Nanobody design against Deinococcus PqqD

The site on PqqD, a Deinococcus peptide chaperone in pyrroloquinoline quinone biosynthesis, posed a mixed chemical problem. A binder had to satisfy the backbone of an exposed strand while fitting a neighbouring surface of glutamates, alanines and aromatic rings. All structures and substitution effects described here were predicted computationally, not measured.

Target sequence: MSLHLYRGARLRYDRTREQHVLLRAEEVTELNATAFEILSLCDGRSDAAVVAELLTRYPQADPAELAADVAEFLAEAQASQWIQRTEGTP

Starting nanobody: QVQLVESGGGSAQPGGSLRLSCAVSGSTENAYGYGWFRQAPGKQRELVARIFKKFDVINYADSVKGRFTISRDNGWNTVYLQSNSLKPEDSAVYYCNVNVLTSSDGDSENYWGQGTQVTVSS

This is the structural model for those sequences.
Amino acid sequence: MSLHLYRGARLRYDRTREQHVLLRAEEVTELNATAFEILSLCDGRSDAAVVAELLTRYPQADPAELAADVAEFLAEAQASQWIQRTEGTP
Amino acid sequence: QVQLVESGGGSAQPGGSLRLSCAVSGSTENAYGYGWFRQAPGKQRELVARIFKKFDVINYADSVKGRFTISRDNGWNTVYLQSNSLKPEDSAVYYCNVNVLTSSDGDSENYWGQGTQVTVSS
């Protein structure tokens, strides 16, 4: 399964408020740095690949704990239509 | 089962403020999102604001950004909506909502309160 931002969703930086946002469907979602980083990695890669990349960036992180946090966030993001999943290769 | 009880609705003048509260109780272990929706007569229920437990992500409708602020207590027992600079267009029934994950694939269930009326005079 490949992760993408939901159709029409965009990541932007709000310079006035100095924070990252996701824009979709006349909604603005304020993101902290961690949420933004995870969503930025939803570029067609798999869930496992997101976790693997984050472990590369944060080698002192506990792998099981990081994987669980990412999995919970991605489930919430999918339920909220910030991301969507598609079957593998074209 | 999640129980939601709204309070703080009422009447306001344009430019006024109201503070809505939602008392949350019941089985909230898998709750991930807490928030407010509203519905005006003849319109669809729409998001107002939502706060997510993971990473404190906050989601606002464009129409209320900068005027409304969602917050919560430390235990997630109460969720608040501070509604400032009210306009007649904000008149609606406001519903408290809790989203609960039912699967790891993002399946979820929504729980709703009975609603509280907000009326801003035109």

Numbering ran sequentially along each chain, without an antibody scheme. At the start, binder Ile58, Tyr60 and Asp62 paired backbone to backbone with target Glu30, Val28 and Glu26. Each candidate carried substitutions in the current lead, initially this nanobody.

The first candidate, S108L, changed a CDR3 serine that grazed target Ala79. Predicted affinity fell. The complex could not be modelled reliably, and so faint an original contact offered little explanation.

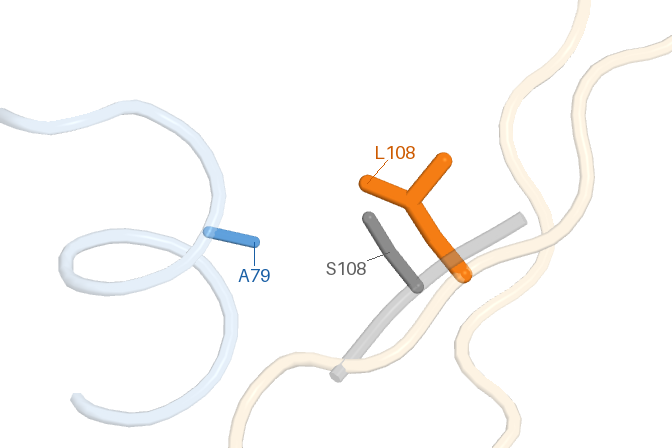
S108L near target Ala79, with the old side chain gray, the new one orange and target residues blue. Only one of the repeated predictions is pictured each time, with dashes for its possible hydrogen bonds; some don't hold up in repeat predictions, and the text doesn't count them.

F52G removed a CDR2 ring that rested against target Ser80 and Trp82. This candidate was predicted to bind more weakly. Its placement was uncertain, but glycine presumably left that packing surface uncovered.

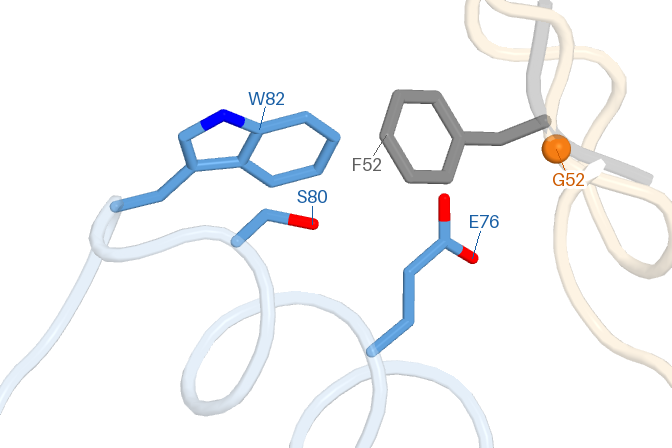
F52G beside target Glu76, Ser80 and Trp82.

Y32L+F52L+I58V altered the CDR1 tyrosine lying on target Glu76, the ring on target Ser80 and Trp82, and the backbone partner of target Glu30. It was a poorer predicted binder, with no dependable pose. Losing two flat rings may have mattered, though no substitution could be singled out.

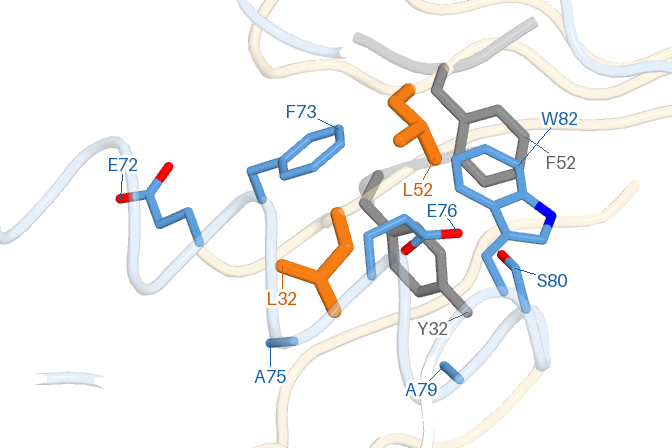
F52L and Y32L near target Glu76, Ala79, Ser80 and Trp82.

Y32F took only the hydroxyl from the tyrosine on target Glu76. Predicted affinity rose, and this became the current lead. Binder Phe32 kept that contact and added target Ala79, whose methyl group probably suited a less polar ring.

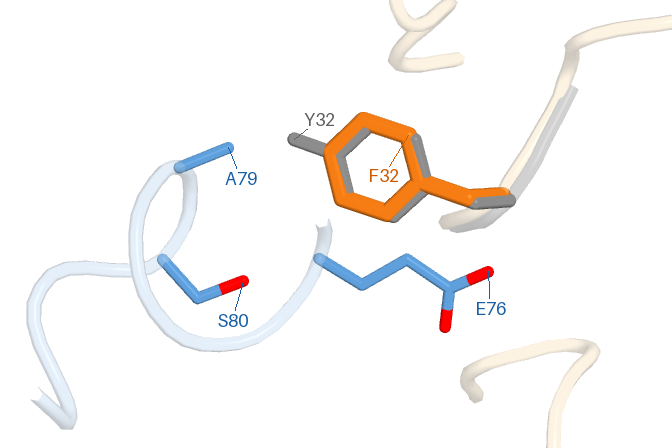
Y32F beside target Glu76, Ala79 and Ser80.

K53R exchanged positive side chains at a CDR2 position without a persistent target contact. Predicted affinity was essentially unchanged, and lysine was retained. Arginine found no lasting partner either, which likely explained the indifference.

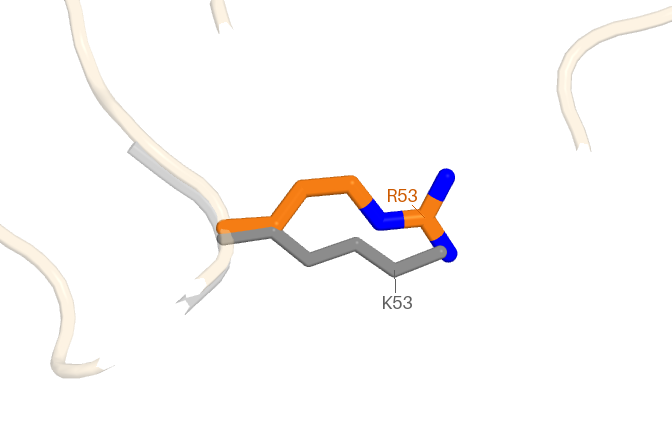
K53R, with no target residue close enough to draw.

G106Y put a large ring on a CDR3 glycine that brushed target Ala75 and Ala79. The result was a poorer predicted binder. No trustworthy pose emerged; the loop may have lacked room for tyrosine or needed glycine's flexibility.

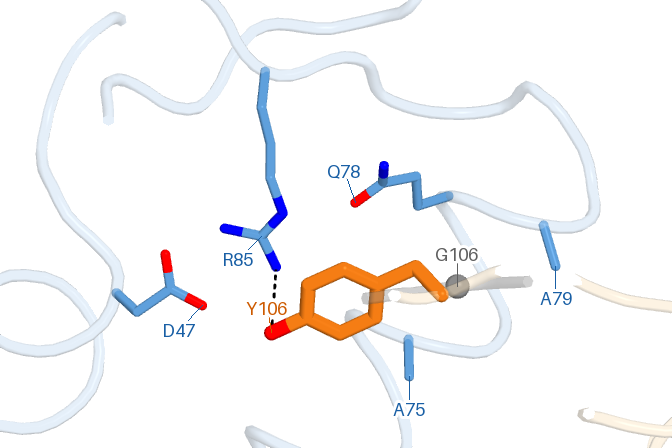
G106Y near target Ala75, Gln78 and Ala79.

L101V shortened the CDR3 leucine resting on target Ala75. Predicted affinity fell sharply. The binding geometry was unresolved, but valine may have fitted poorly against the target helix.

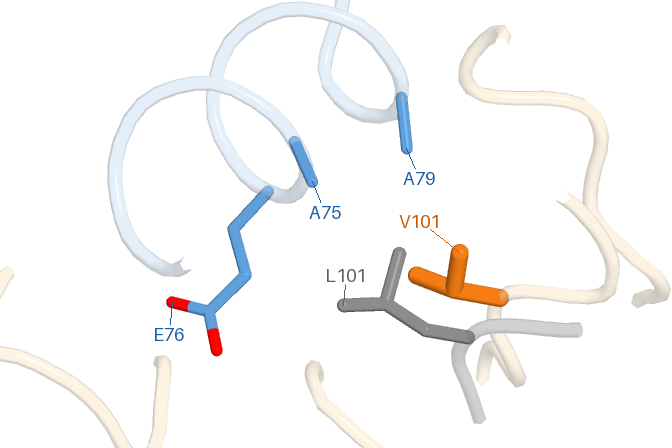
L101V beside target Ala75, Glu76 and Ala79.

L101I kept the size of that leucine on target Ala75 but moved its branch point. The candidate was predicted to bind far more weakly, again without a reliable pose. Isoleucine and valine both branch next to the backbone, suggesting that leucine's shape mattered beyond its hydrophobicity.

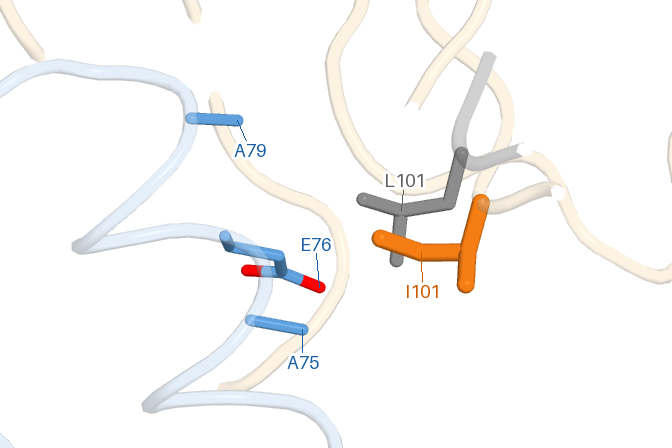
L101I beside target Ala75, Glu76 and Ala79.

F55K+I58V+G106S replaced binder Phe55, which lay against target Thr34, Ile38 and Phe73 and hydrogen bonded through its backbone to target Asn32. It also changed the partner of target Glu30 and the glycine near target Ala75 and Ala79. Predicted affinity fell steeply, leaving no credible pose. A charge on a largely nonpolar patch was one possible cause among the three changes.

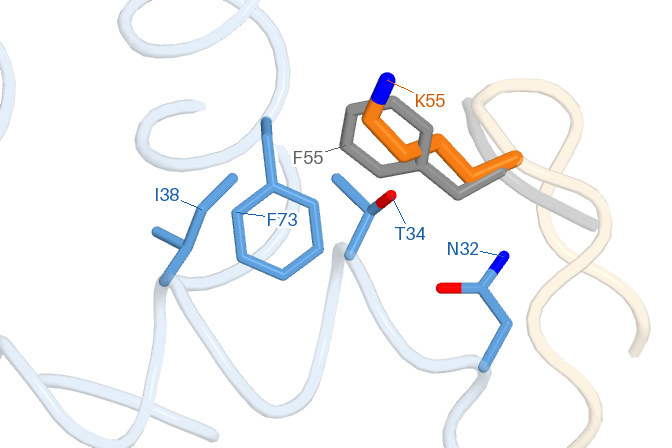
F55K near target Asn32, Thr34, Ile38 and Phe73.

F52I+K54I+G106A changed the ring on target Ser80 and Trp82, the same CDR3 glycine, and binder Lys54, which formed salt bridges with target Asp69 and Glu72 and leaned on target Phe73. It was a far poorer predicted binder and could not be placed with confidence. Losing charge pairing and aromatic packing together was a plausible reason.

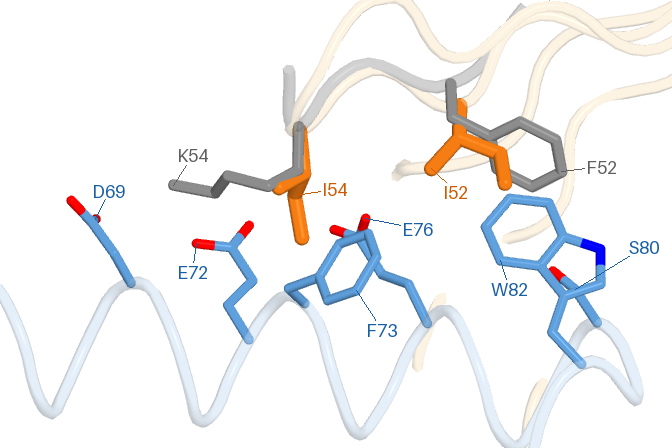
K54I and F52I laid onto the earlier design's pose, near target Asp69, Glu72, Ser80 and Trp82.

F55H put a smaller, more polar ring where phenylalanine had covered target Thr34, Ile38 and Phe73. Predicted affinity held about level, so the current lead stayed. Binder His55 kept the backbone bond to target Asn32 but packed only against target Phe73, which binder Lys54 no longer touched. The lost packing apparently contributed little.

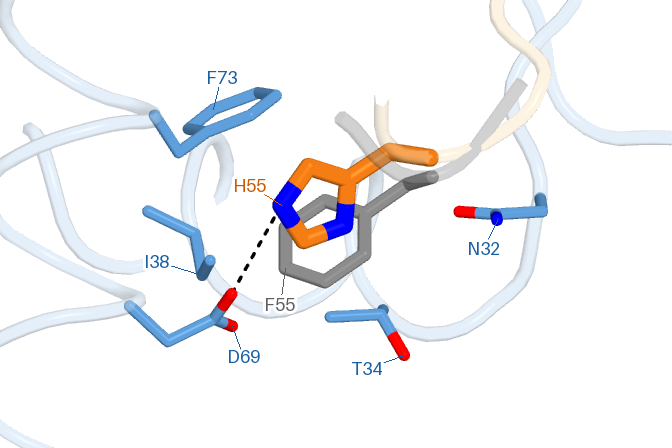
F55H near target Asn32, Thr34, Ile38 and Phe73.

V57I added one carbon to a CDR2 valine that touched target Trp82. This candidate was predicted to bind more tightly and was carried forward. Binder Ile57 reached target Leu31, Ala35 and Phe73 as well as Trp82, while binder Phe55 also gained target Ala35. The longer side chain probably filled a hydrophobic recess more completely.

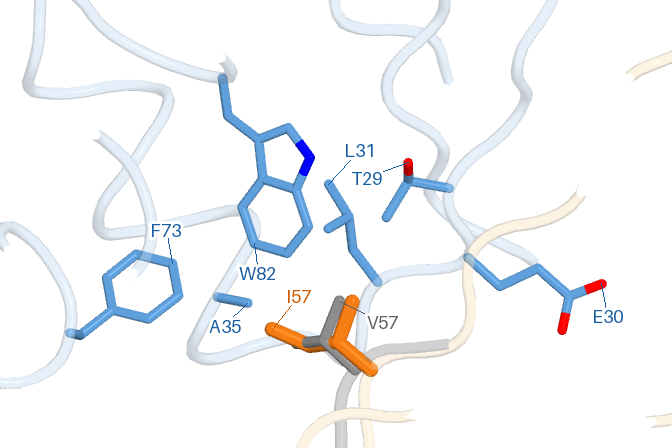
V57I among target Leu31, Ala35, Phe73 and Trp82.

F32Y+F55I+S104Y restored the hydroxyl beside target Glu76, replaced the ring spanning target Asn32, Thr34, Ala35, Ile38 and Phe73, and enlarged a CDR3 serine skimming target Ala75. Predicted affinity fell heavily, and the pose became uncertain. Undoing Y32F likely contributed, but the shares of the other two substitutions were unknown.

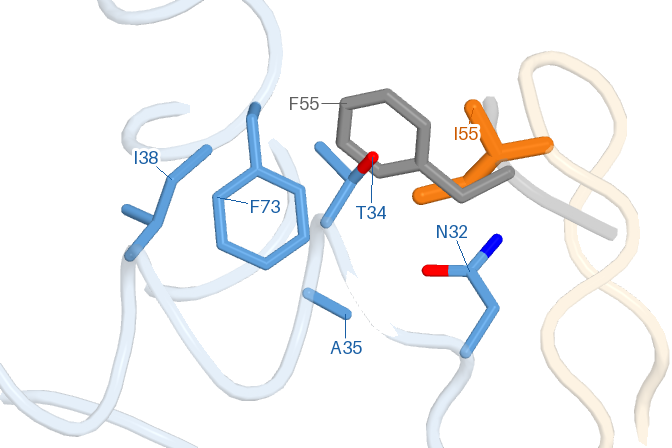
F55I near target Asn32, Thr34, Ala35, Ile38 and Phe73.

F52Y+F55G+D56G added a hydroxyl to the ring on target Ser80 and Trp82, removed the ring covering the patch around target Ile38 and Phe73, and replaced an aspartate with no stable target partner. It was a far better predicted binder and became the current lead.

Binder Tyr52 kept its packing and hydrogen bonded to target Ser80. Binder Gly55 preserved the backbone bond to target Asn32, and binder Gly56 added one to that residue's backbone. Binder Lys54 traded its salt bridge with target Asp69 for one with Glu76, while binder Ile57 exchanged target Phe73 for Asn32. Glycine permits backbone angles that other residues disfavor, so the pair may have let CDR2 settle closer, although the gain belonged to all three substitutions together.

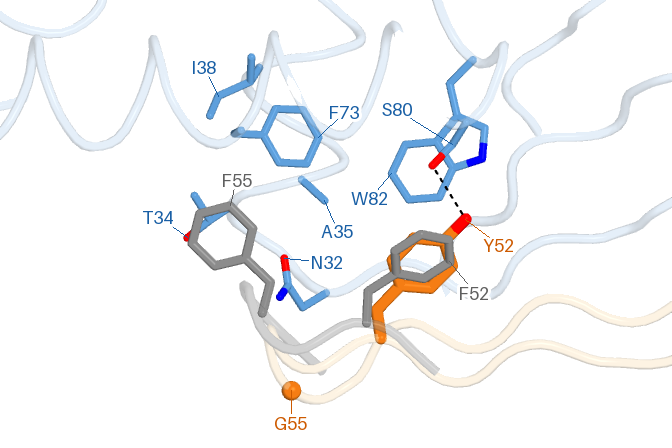
F55G and F52Y near target Asn32, Phe73, Ser80 and Trp82.

K54D+G56L+S104R reversed the charge paired with target Glu72 and Glu76, enlarged the glycine bonded to target Asn32, and changed the serine near target Ala75. The candidate was predicted to bind much more weakly. Binder Asp54 hydrogen bonded to target Asn32 and binder Leu56 packed against it, but the backbone bonds from binder positions 55 and 56 disappeared. Binder Lys53 took over the glutamates, and binder Arg104 only grazed target Ala75. The replacement salt bridges apparently could not compensate for a rearranged loop.

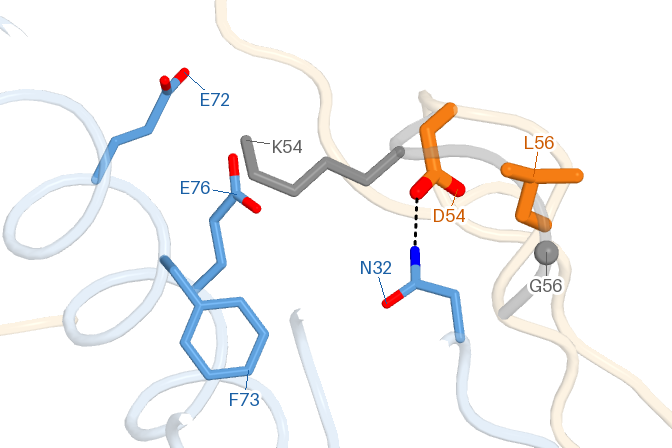
K54D and G56L near target Asn32, Glu72, Phe73 and Glu76.

I57V trimmed the isoleucine touching target Asn32, Ala35 and Trp82. Predicted affinity fell by a wide margin. Valine reached only the tryptophan, and the losses spread: binder Lys54 lost its salt bridge to target Glu76, binder Gly56 its bond to target Asn32, and binder Asp62 its packing on target Glu27. The extra carbon seemed to help seat the whole loop.

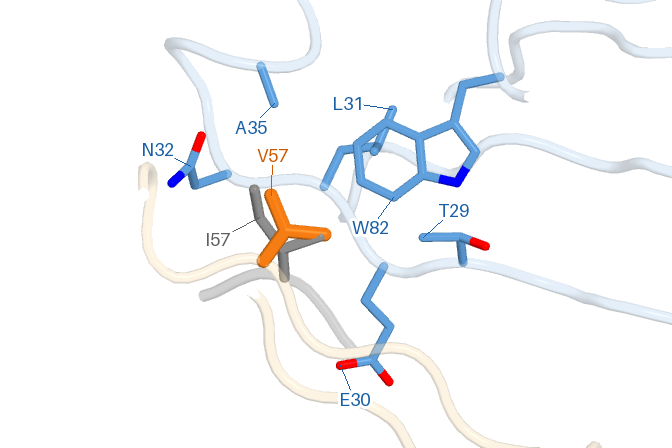
I57V among target Leu31, Asn32, Ala35 and Trp82.

Y52M+G56L+N99I replaced the tyrosine on target Ser80 and Trp82, the glycine bonded to target Asn32, and a CDR3 asparagine in marginal contact with target Ala79. The outcome was a much poorer predicted binder with no well-defined pose. Losing the ring and its hydroxyl while restricting the turn could have accounted for this.

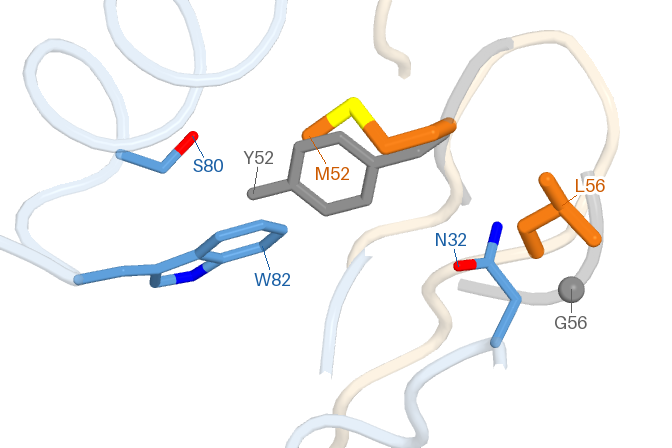
G56L and Y52M laid onto the earlier design's pose, near target Asn32, Ser80 and Trp82.

The best design overall carried Y32F+F52Y+F55G+D56G+V57I. It had a confidently modelled interface and was predicted to bind far more tightly than the starting nanobody.

Final sequence: QVQLVESGGGSAQPGGSLRLSCAVSGSTENAFGYGWFRQAPGKQRELVARIYKKGGIINYADSVKGRFTISRDNGWNTVYLQSNSLKPEDSAVYYCNVNVLTSSDGDSENYWGQGTQVTVSS

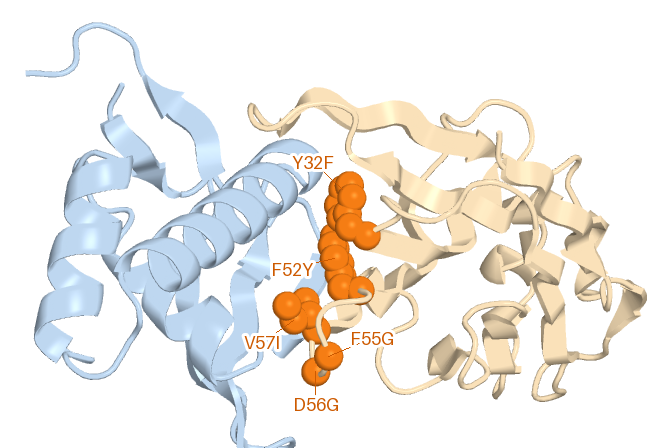
The final complex, with the target pale blue, the binder pale orange and side chains that differ from the start as orange spheres.

The predictions favored a binder that kept its backbone pairing along target Glu26 to Glu30 and extended it to Asn32. In CDR2, the preferred combination was tyrosine at 52 against target Ser80 and Trp82, lysine at 54 facing target Glu72 and Glu76, glycines at 55 and 56, and isoleucine at 57 against target Ala35 and Trp82. Single substitutions supported the isoleucine and packing at 52, whereas the hydroxyl, lysine and glycines were assessed only in combinations. Along the target helix bearing Ala75, Glu76 and Ala79, the predictions favored binder Phe32 and Leu101.

They disfavored stripping the side chain from binder position 52, shortening 57, branching next to the backbone at 101, and adding bulk at 106 or 108. With less certainty, they also argued against removing the positive charge at binder position 54 or placing leucine at 56.